The target is 4a-hydroxytetrahydrobiopterin dehydratase from Gammaproteobacteria.

Target sequence: MQLPTIHESWRLERNATGLARQFSFESYSQTRRFLDALADLSEREGYYPNLNFNRTQVNVGIEADAKTLGSKEYGFAAQTDTLISDRLVDEGE

Starting nanobody, numbered sequentially rather than by an antibody scheme: QVQLVETGGGLVQPGGSLRLSCTASGFTSSNSLYTWYRQAPGKQRELVAVIFGRKGFTNYTDSVRGRFTISRDNTKNMVYLQMNSLKPEDTAVYYCNVDFDDSWGQGTQVTVSS

Structure prediction before any mutation:
Amino acid sequence: MQLPTIHESWRLERNATGLARQFSFESYSQTRRFLDALADLSEREGYYPNLNFNRTQVNVGIEADAKTLGSKEYGFAAQTDTLISDRLVDEGE
Amino acid sequence: QVQLVETGGGLVQPGGSLRLSCTASGFTSSNSLYTWYRQAPGKQRELVAVIFGRKGFTNYTDSVRGRFTISRDNTKNMVYLQMNSLKPEDTAVYYCNVDFDDSWGQGTQVTVSS
């Protein structure tokens, strides 16, 4: 099984049916850029993660519908990981 | 500073519906993030629903998912909460908020009772 590589901060949830990661930011502006990018990703992929967030923190939850995490869920997590790297470099101005 | 006015609350029987409206003014934009919160007597204010992003990404607390629908009209800086299949535990004062600002309106009371 070739699962995409995901950041080490993703945690397996309850019986390995979900992935969760907390993202922390220095400002609401950074948080909003991440949220907007995540919303765009969700629309492109047709998958909408569970979100719990405030001005500086976003908890992203990915839950498998088929009771087993697979390449779809790991792929979404991996794409989510790339949003902060690109944002930090591009938004440094 | 943001000013928020919530309307549409009232008394309704279990299983009924209400539509809440919120007008936001002061500092808002076409890309503002809107939330609905609620606070029952003796409880903390809790998030109910959020809408944000260009295409209108929505998310809901588990207890209302499938029963409540958040929507917005960016041209009027309005946000709405359609509340269906209301239950007594939905009784609360409902508040809207913009971009997690510290400003709050007076809220609108929703009471679900037979």

All structures and effects on binding described here are computed predictions, not laboratory measurements.

## Round 1: Leu33

The binder's Leu33, in the CDR1 loop, rests against target Arg32 and Phe53. What does proline in place of Leu33 do?

Prediction: The design ranks worse, so the starting nanobody remains the running best. Pro33 still meets Arg32 but loses Phe53, probably because its compact ring lacks leucine's reach.

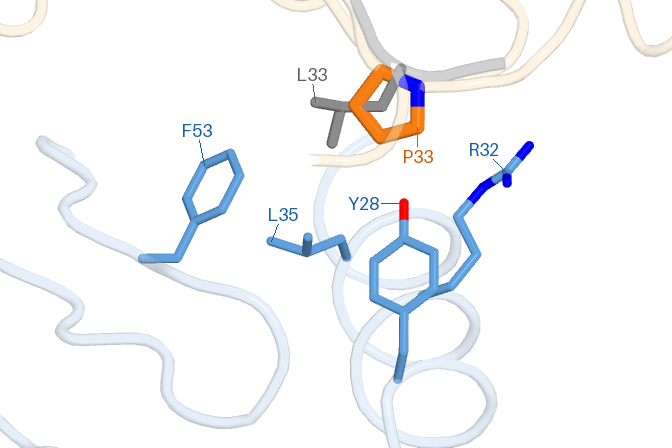
Proline (orange) in place of Leu33 (gray), with target Tyr28, Arg32, Leu35 and Phe53 in blue. Only one of the repeated predictions is pictured each time, with dashes for its possible hydrogen bonds; the text counts only contacts that most of the models share.

## Round 2: Asp99

In CDR3, Asp99 forms a salt bridge with target Arg32, and both touches and hydrogen-bonds to target Tyr28. How does asparagine in place of Asp99 fare?

Prediction: The replacement is computed to be unfavorable and is dropped. Asn99 makes only a hydrogen bond to Arg32 and lets go of Tyr28. The two side chains are similar in size, which suggests that the negative charge matters.

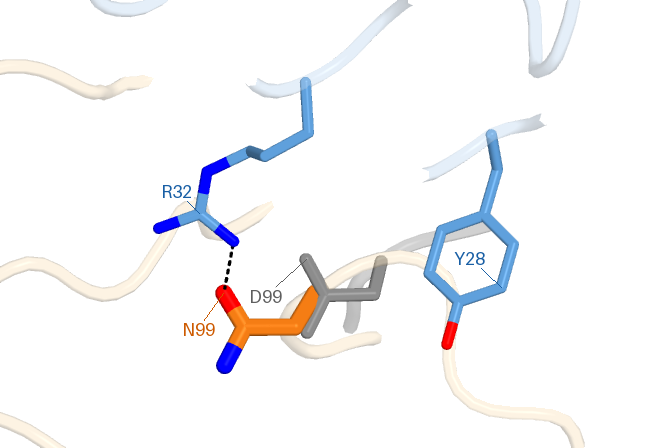
Asparagine in place of Asp99, with target Tyr28 and Arg32.

## Round 3: Asn31

Asn31 in CDR1 hydrogen-bonds to target Arg32 through both backbone and side chain. What happens with tryptophan in place of Asn31?

Prediction: The nanobody is far less likely to bind, by the model, and Asn31 stays. No reliable complex emerges, so contacts cannot explain the result. The bulky ring may not fit where a small polar group sits.

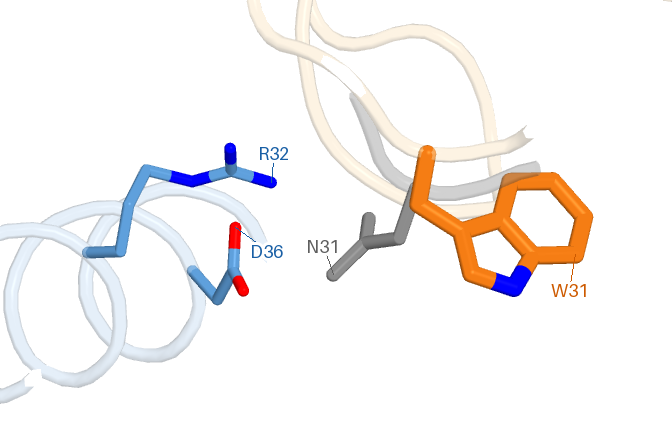
Tryptophan in place of Asn31, with target Arg32 and Asp36.

## Round 4: Phe57

Phe57 in CDR2 nestles among target Ala39, Ser42, Tyr48, Pro49 and Leu51. What is the effect of leucine in place of Phe57?

Prediction: This variant is expected to be a weaker binder and is set aside. Leu57 reaches only Ala39 and Tyr48. Binder Asn59 gains a hydrogen bond to the backbone of Pro49, but binder Arg54 loses its salt bridge with target Asp40. Leucine seems too small to cover the patch that the flat ring spans.

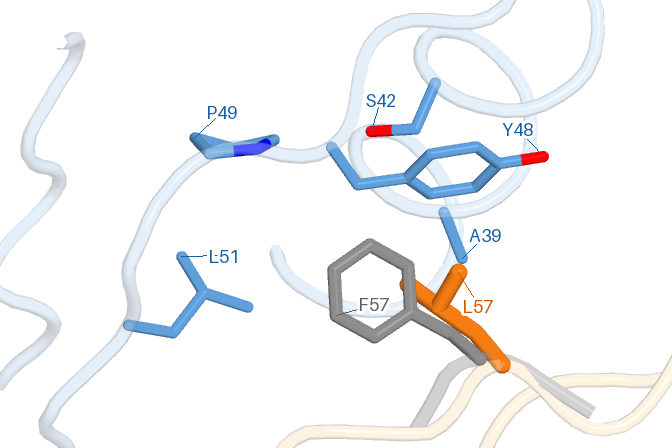
Leucine in place of Phe57, with target Ala39, Ser42, Tyr48, Pro49 and Leu51.

## Round 5: Phe52

Phe52 in CDR2 sits against target Leu35 and Ala39 on a helix, and Leu51 and Phe53 on a strand. What follows from arginine in place of Phe52?

Prediction: The design ranks far worse, and Phe52 is retained. The model cannot place the variant with confidence. Burying a charge among these nonpolar side chains is probably costly.

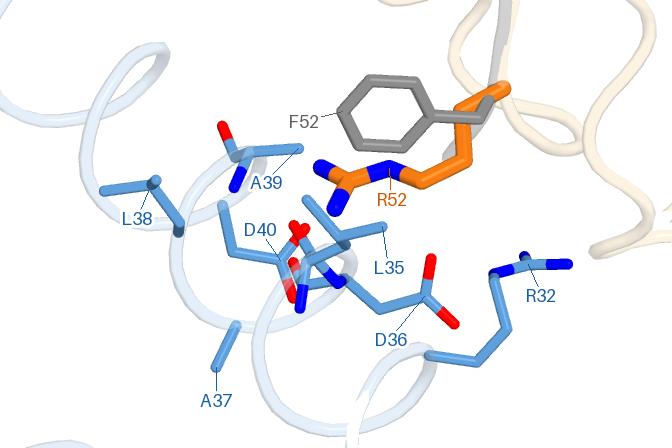
Arginine in place of Phe52, overlaid on the earlier design's pose, with target residues including Leu35, Asp36 and Ala39.

## Round 6: Leu33

The binder's Leu33 still lies against target Arg32 and Phe53. How does glutamine in place of Leu33 compare?

Prediction: The replacement is computed to be highly unfavorable and is discarded. No trustworthy binding arrangement appears. A polar amide is presumably a poor partner for the ring of Phe53.

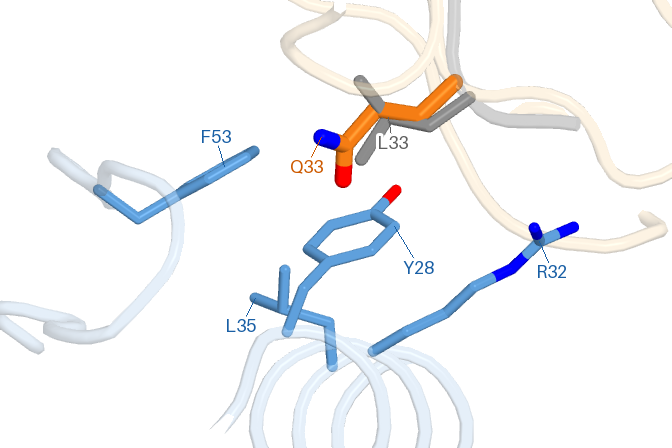
Glutamine in place of Leu33, with target Tyr28, Arg32, Leu35 and Phe53.

## Round 7: Leu33

At the same contact with target Arg32 and Phe53, what about arginine in place of Leu33?

Prediction: By the model, this variant is far less likely to bind, so leucine stays. Its position on the target is uncertain. Repulsion from Arg32 may contribute, and together with proline and glutamine the result points to a need for a nonpolar side chain that reaches Phe53.

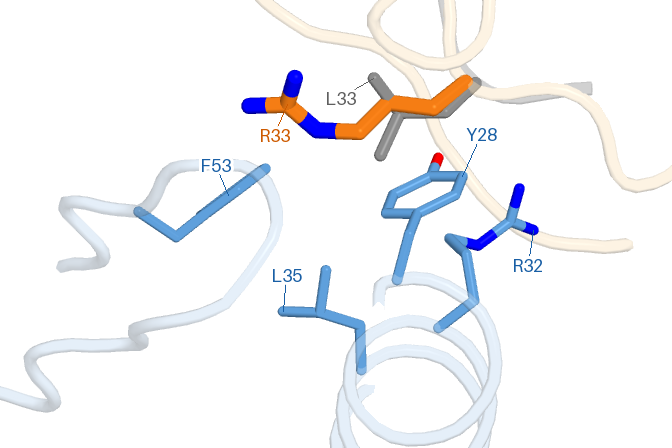
Arginine in place of Leu33, overlaid on the earlier design's pose, with target Tyr28, Arg32, Leu35 and Phe53.

## Round 8: Phe52

The binder's Phe52 touches target Leu35, Ala39, Leu51 and Phe53. What comes of adding a hydroxyl, with tyrosine in place of Phe52?

Prediction: The design ranks worse and is not kept. Tyr52 hydrogen-bonds to the backbone of Leu35 and stays against Leu35 and Ala39, but leaves Leu51 and Phe53. The binder also loses Arg54's salt bridge to target Asp40, Phe57's contact with target Pro49 and Asn59's hydrogen bond to target Leu51. Accommodating the hydroxyl may shift the whole loop.

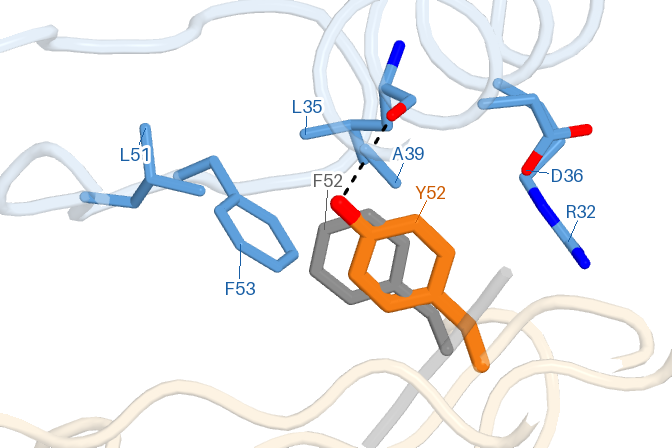
Tyrosine in place of Phe52, with target residues including Leu35, Ala39, Leu51 and Phe53.

## Round 9: Asp99

The binder's Asp99 pairs its charge with target Arg32 while touching and hydrogen-bonding to target Tyr28. What does glutamate in place of Asp99 do?

Prediction: The variant is expected to be a stronger binder and becomes the running best, carrying Glu99 forward. Glu99 makes the same contacts, so they do not explain the gain. Its extra methylene may let the acidic group meet both partners more comfortably.

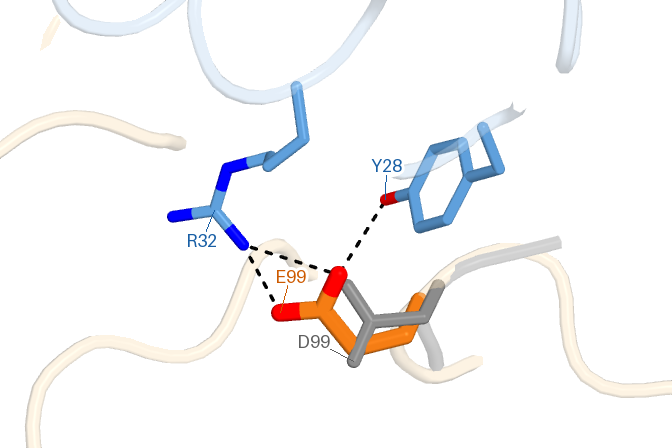
Glutamate in place of Asp99, with target Tyr28 and Arg32.

## Round 10: Phe52

The ring of binder Phe52 spans target Leu35, Ala39, Leu51 and Phe53. How does leucine in place of Phe52 fare?

Prediction: It ranks far worse than the running best, which stands. Leu52 touches only target Asp36. Binder Arg54, Lys55 and Phe57 lose target Asp40, Glu43 and Pro49 respectively, while binder Leu47, Asn59 and Asp62 pick up target Phe53, Pro49 and Asn50. The nanobody appears to settle differently, suggesting that this site needs aromatic shape as well as nonpolar character.

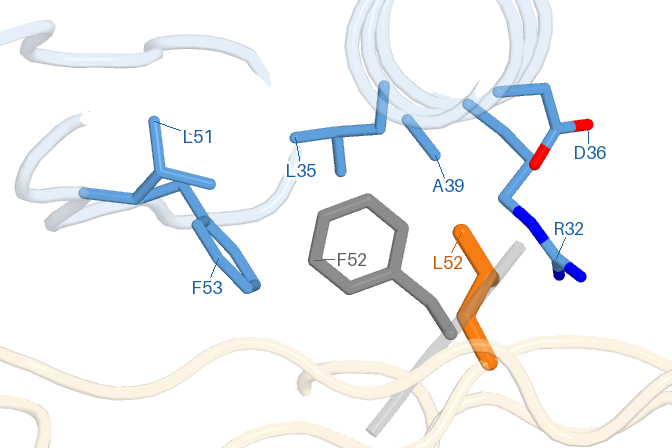
Leucine in place of Phe52, with target residues including Leu35, Asp36, Ala39, Leu51 and Phe53.

## Round 11: Val50

Val50 in CDR2 leans on target Phe53. What happens with tyrosine in place of Val50?

Prediction: The replacement is computed to be strongly unfavorable, and valine remains. Tyr50 still touches Phe53 and hydrogen-bonds to the backbone of target Leu51, while binder Asn59 loses its own bond to that backbone. This exchange hardly explains so large a drop; the bigger ring may crowd the interface.

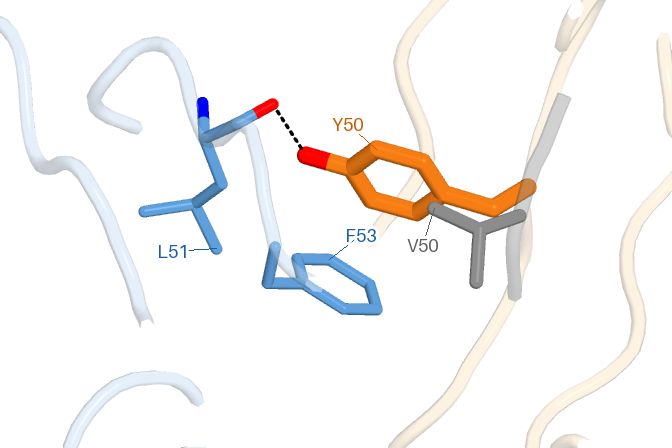
Tyrosine in place of Val50, with target Leu51 and Phe53.

## Round 12: Asp101

Asp101 in CDR3 just grazes target Arg55. What is the effect of glutamate in place of Asp101?

Prediction: The design ranks about the same, and the running best keeps Asp101. Glu101 likewise only brushes Arg55, so the extra length probably has little to act on.

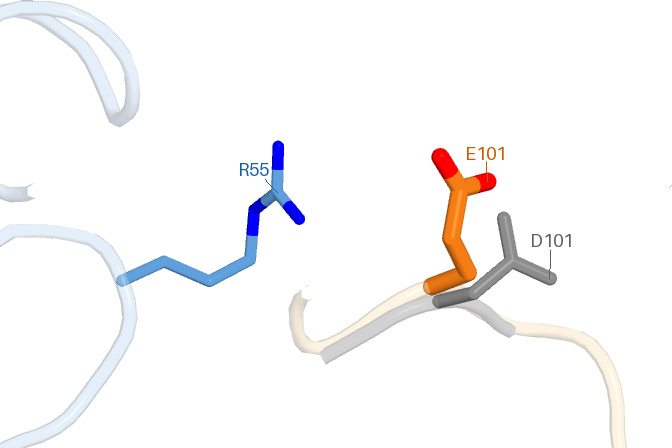
Glutamate in place of Asp101, with target Arg55.

## Round 13: Arg54

Arg54 in CDR2 forms a salt bridge with Asp40 on the target's helix. What follows from leucine in place of Arg54?

Prediction: A much weaker binder is expected, so arginine stays. Leu54 finds no lasting contact with the target. Shorter and uncharged, it cannot pair with Asp40, which likely accounts for the loss.

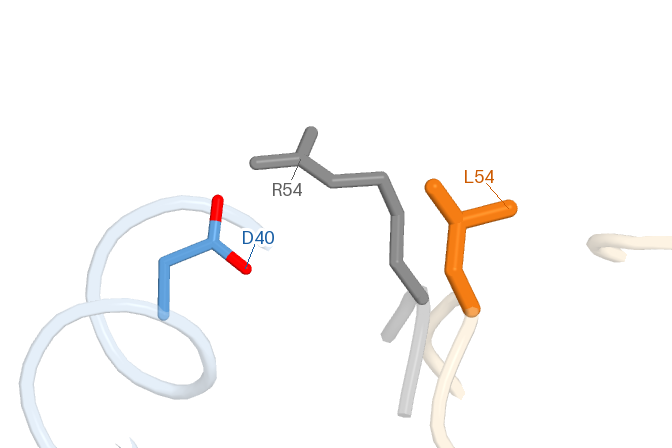
Leucine in place of Arg54, with target Asp40.

## Round 14: Asn59

Asn59 in CDR2 touches target Leu51 and hydrogen-bonds to its backbone. How does isoleucine in place of Asn59 compare?

Prediction: The nanobody is more likely to bind, by the model, and Ile59 joins Glu99 in the running best. It gives up the hydrogen bond but lies against both Leu51 and Phe53 of the target. Broader nonpolar contact with this strand seems to outweigh the lost bond.

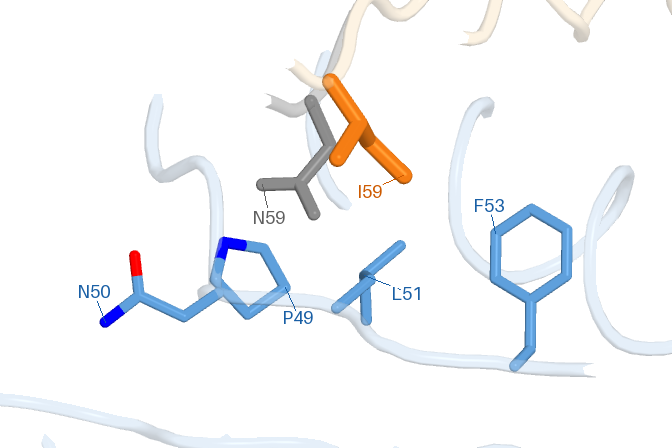
Isoleucine in place of Asn59, with target Pro49, Asn50, Leu51 and Phe53.

## Round 15: Phe100

Phe100 in CDR3 fits against target Tyr28, Phe53 and Arg55, and its backbone hydrogen-bonds to Arg55. What does threonine in place of Phe100 do?

Prediction: The design ranks far worse and is dropped. The model finds no convincing way to seat it. Small, polar threonine probably cannot fill the space beside the target's aromatic rings.

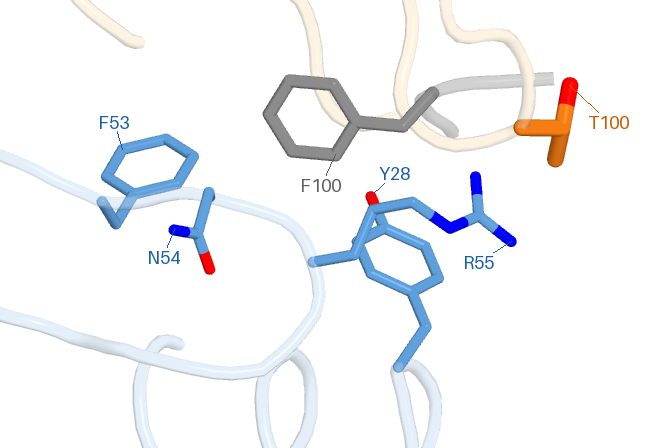
Threonine in place of Phe100, with target Tyr28, Phe53, Asn54 and Arg55.

## Round 16: Phe100

The binder's Phe100 still contacts target Tyr28, Phe53 and the positively charged Arg55. What about aspartate in place of Phe100?

Prediction: The replacement is computed to be highly unfavorable, and Phe100 stays. No dependable complex is predicted. As with threonine, losing the large nonpolar ring is the likely cause, and any attraction to Arg55 seems not to compensate.

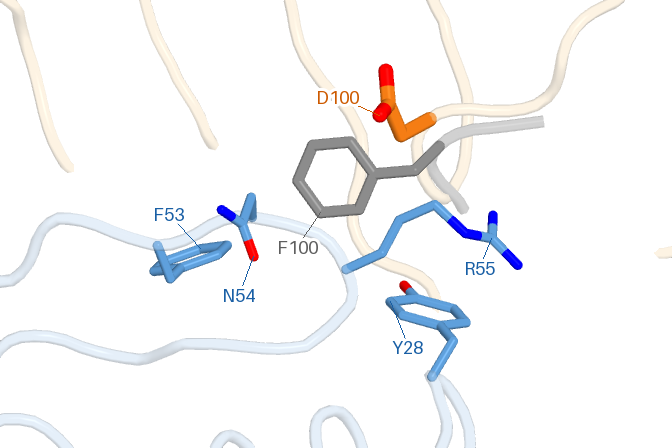
Aspartate in place of Phe100, overlaid on the earlier design's pose, with target Tyr28, Phe53, Asn54 and Arg55.

## What this target wants

The overall best design has glutamate in place of Asp99 and isoleucine in place of Asn59. It ranks far better than the start, and its interface is predicted with confidence.

Final sequence: QVQLVETGGGLVQPGGSLRLSCTASGFTSSNSLYTWYRQAPGKQRELVAVIFGRKGFTIYTDSVRGRFTISRDNTKNMVYLQMNSLKPEDTAVYYCNVEFDDSWGQGTQVTVSS

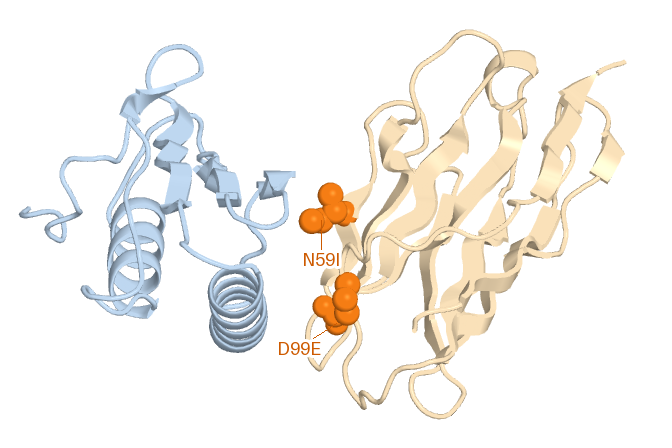
The whole final complex, with the target pale blue, the binder pale orange and the changed side chains, Glu99 and Ile59, as orange spheres.

The predictions favor a nonpolar core built on binder Phe52, Phe57 and Phe100. Phe52 and Phe57 link the target's helix to its strand, while Phe100 lies against target Tyr28 and Phe53. Around that same Phe53, they favor aliphatic binder side chains: leucine at 33, compact valine at 50 and isoleucine at 59.

Beside the core, they favor matched charges: arginine at binder position 54 for target Asp40, and an acid at 99, preferably glutamate, for target Arg32 and Tyr28. Binder position 101 accepts either acid.

The predictions count against bulky rings at binder positions 31 and 50, proline or polar side chains at 33, polar groups at 52, smaller substitutes for the interface phenylalanines, and removing the charge at 54 or 99. A new hydrogen bond alone does not make a replacement favorable, as tyrosine at 50 and at 52 shows.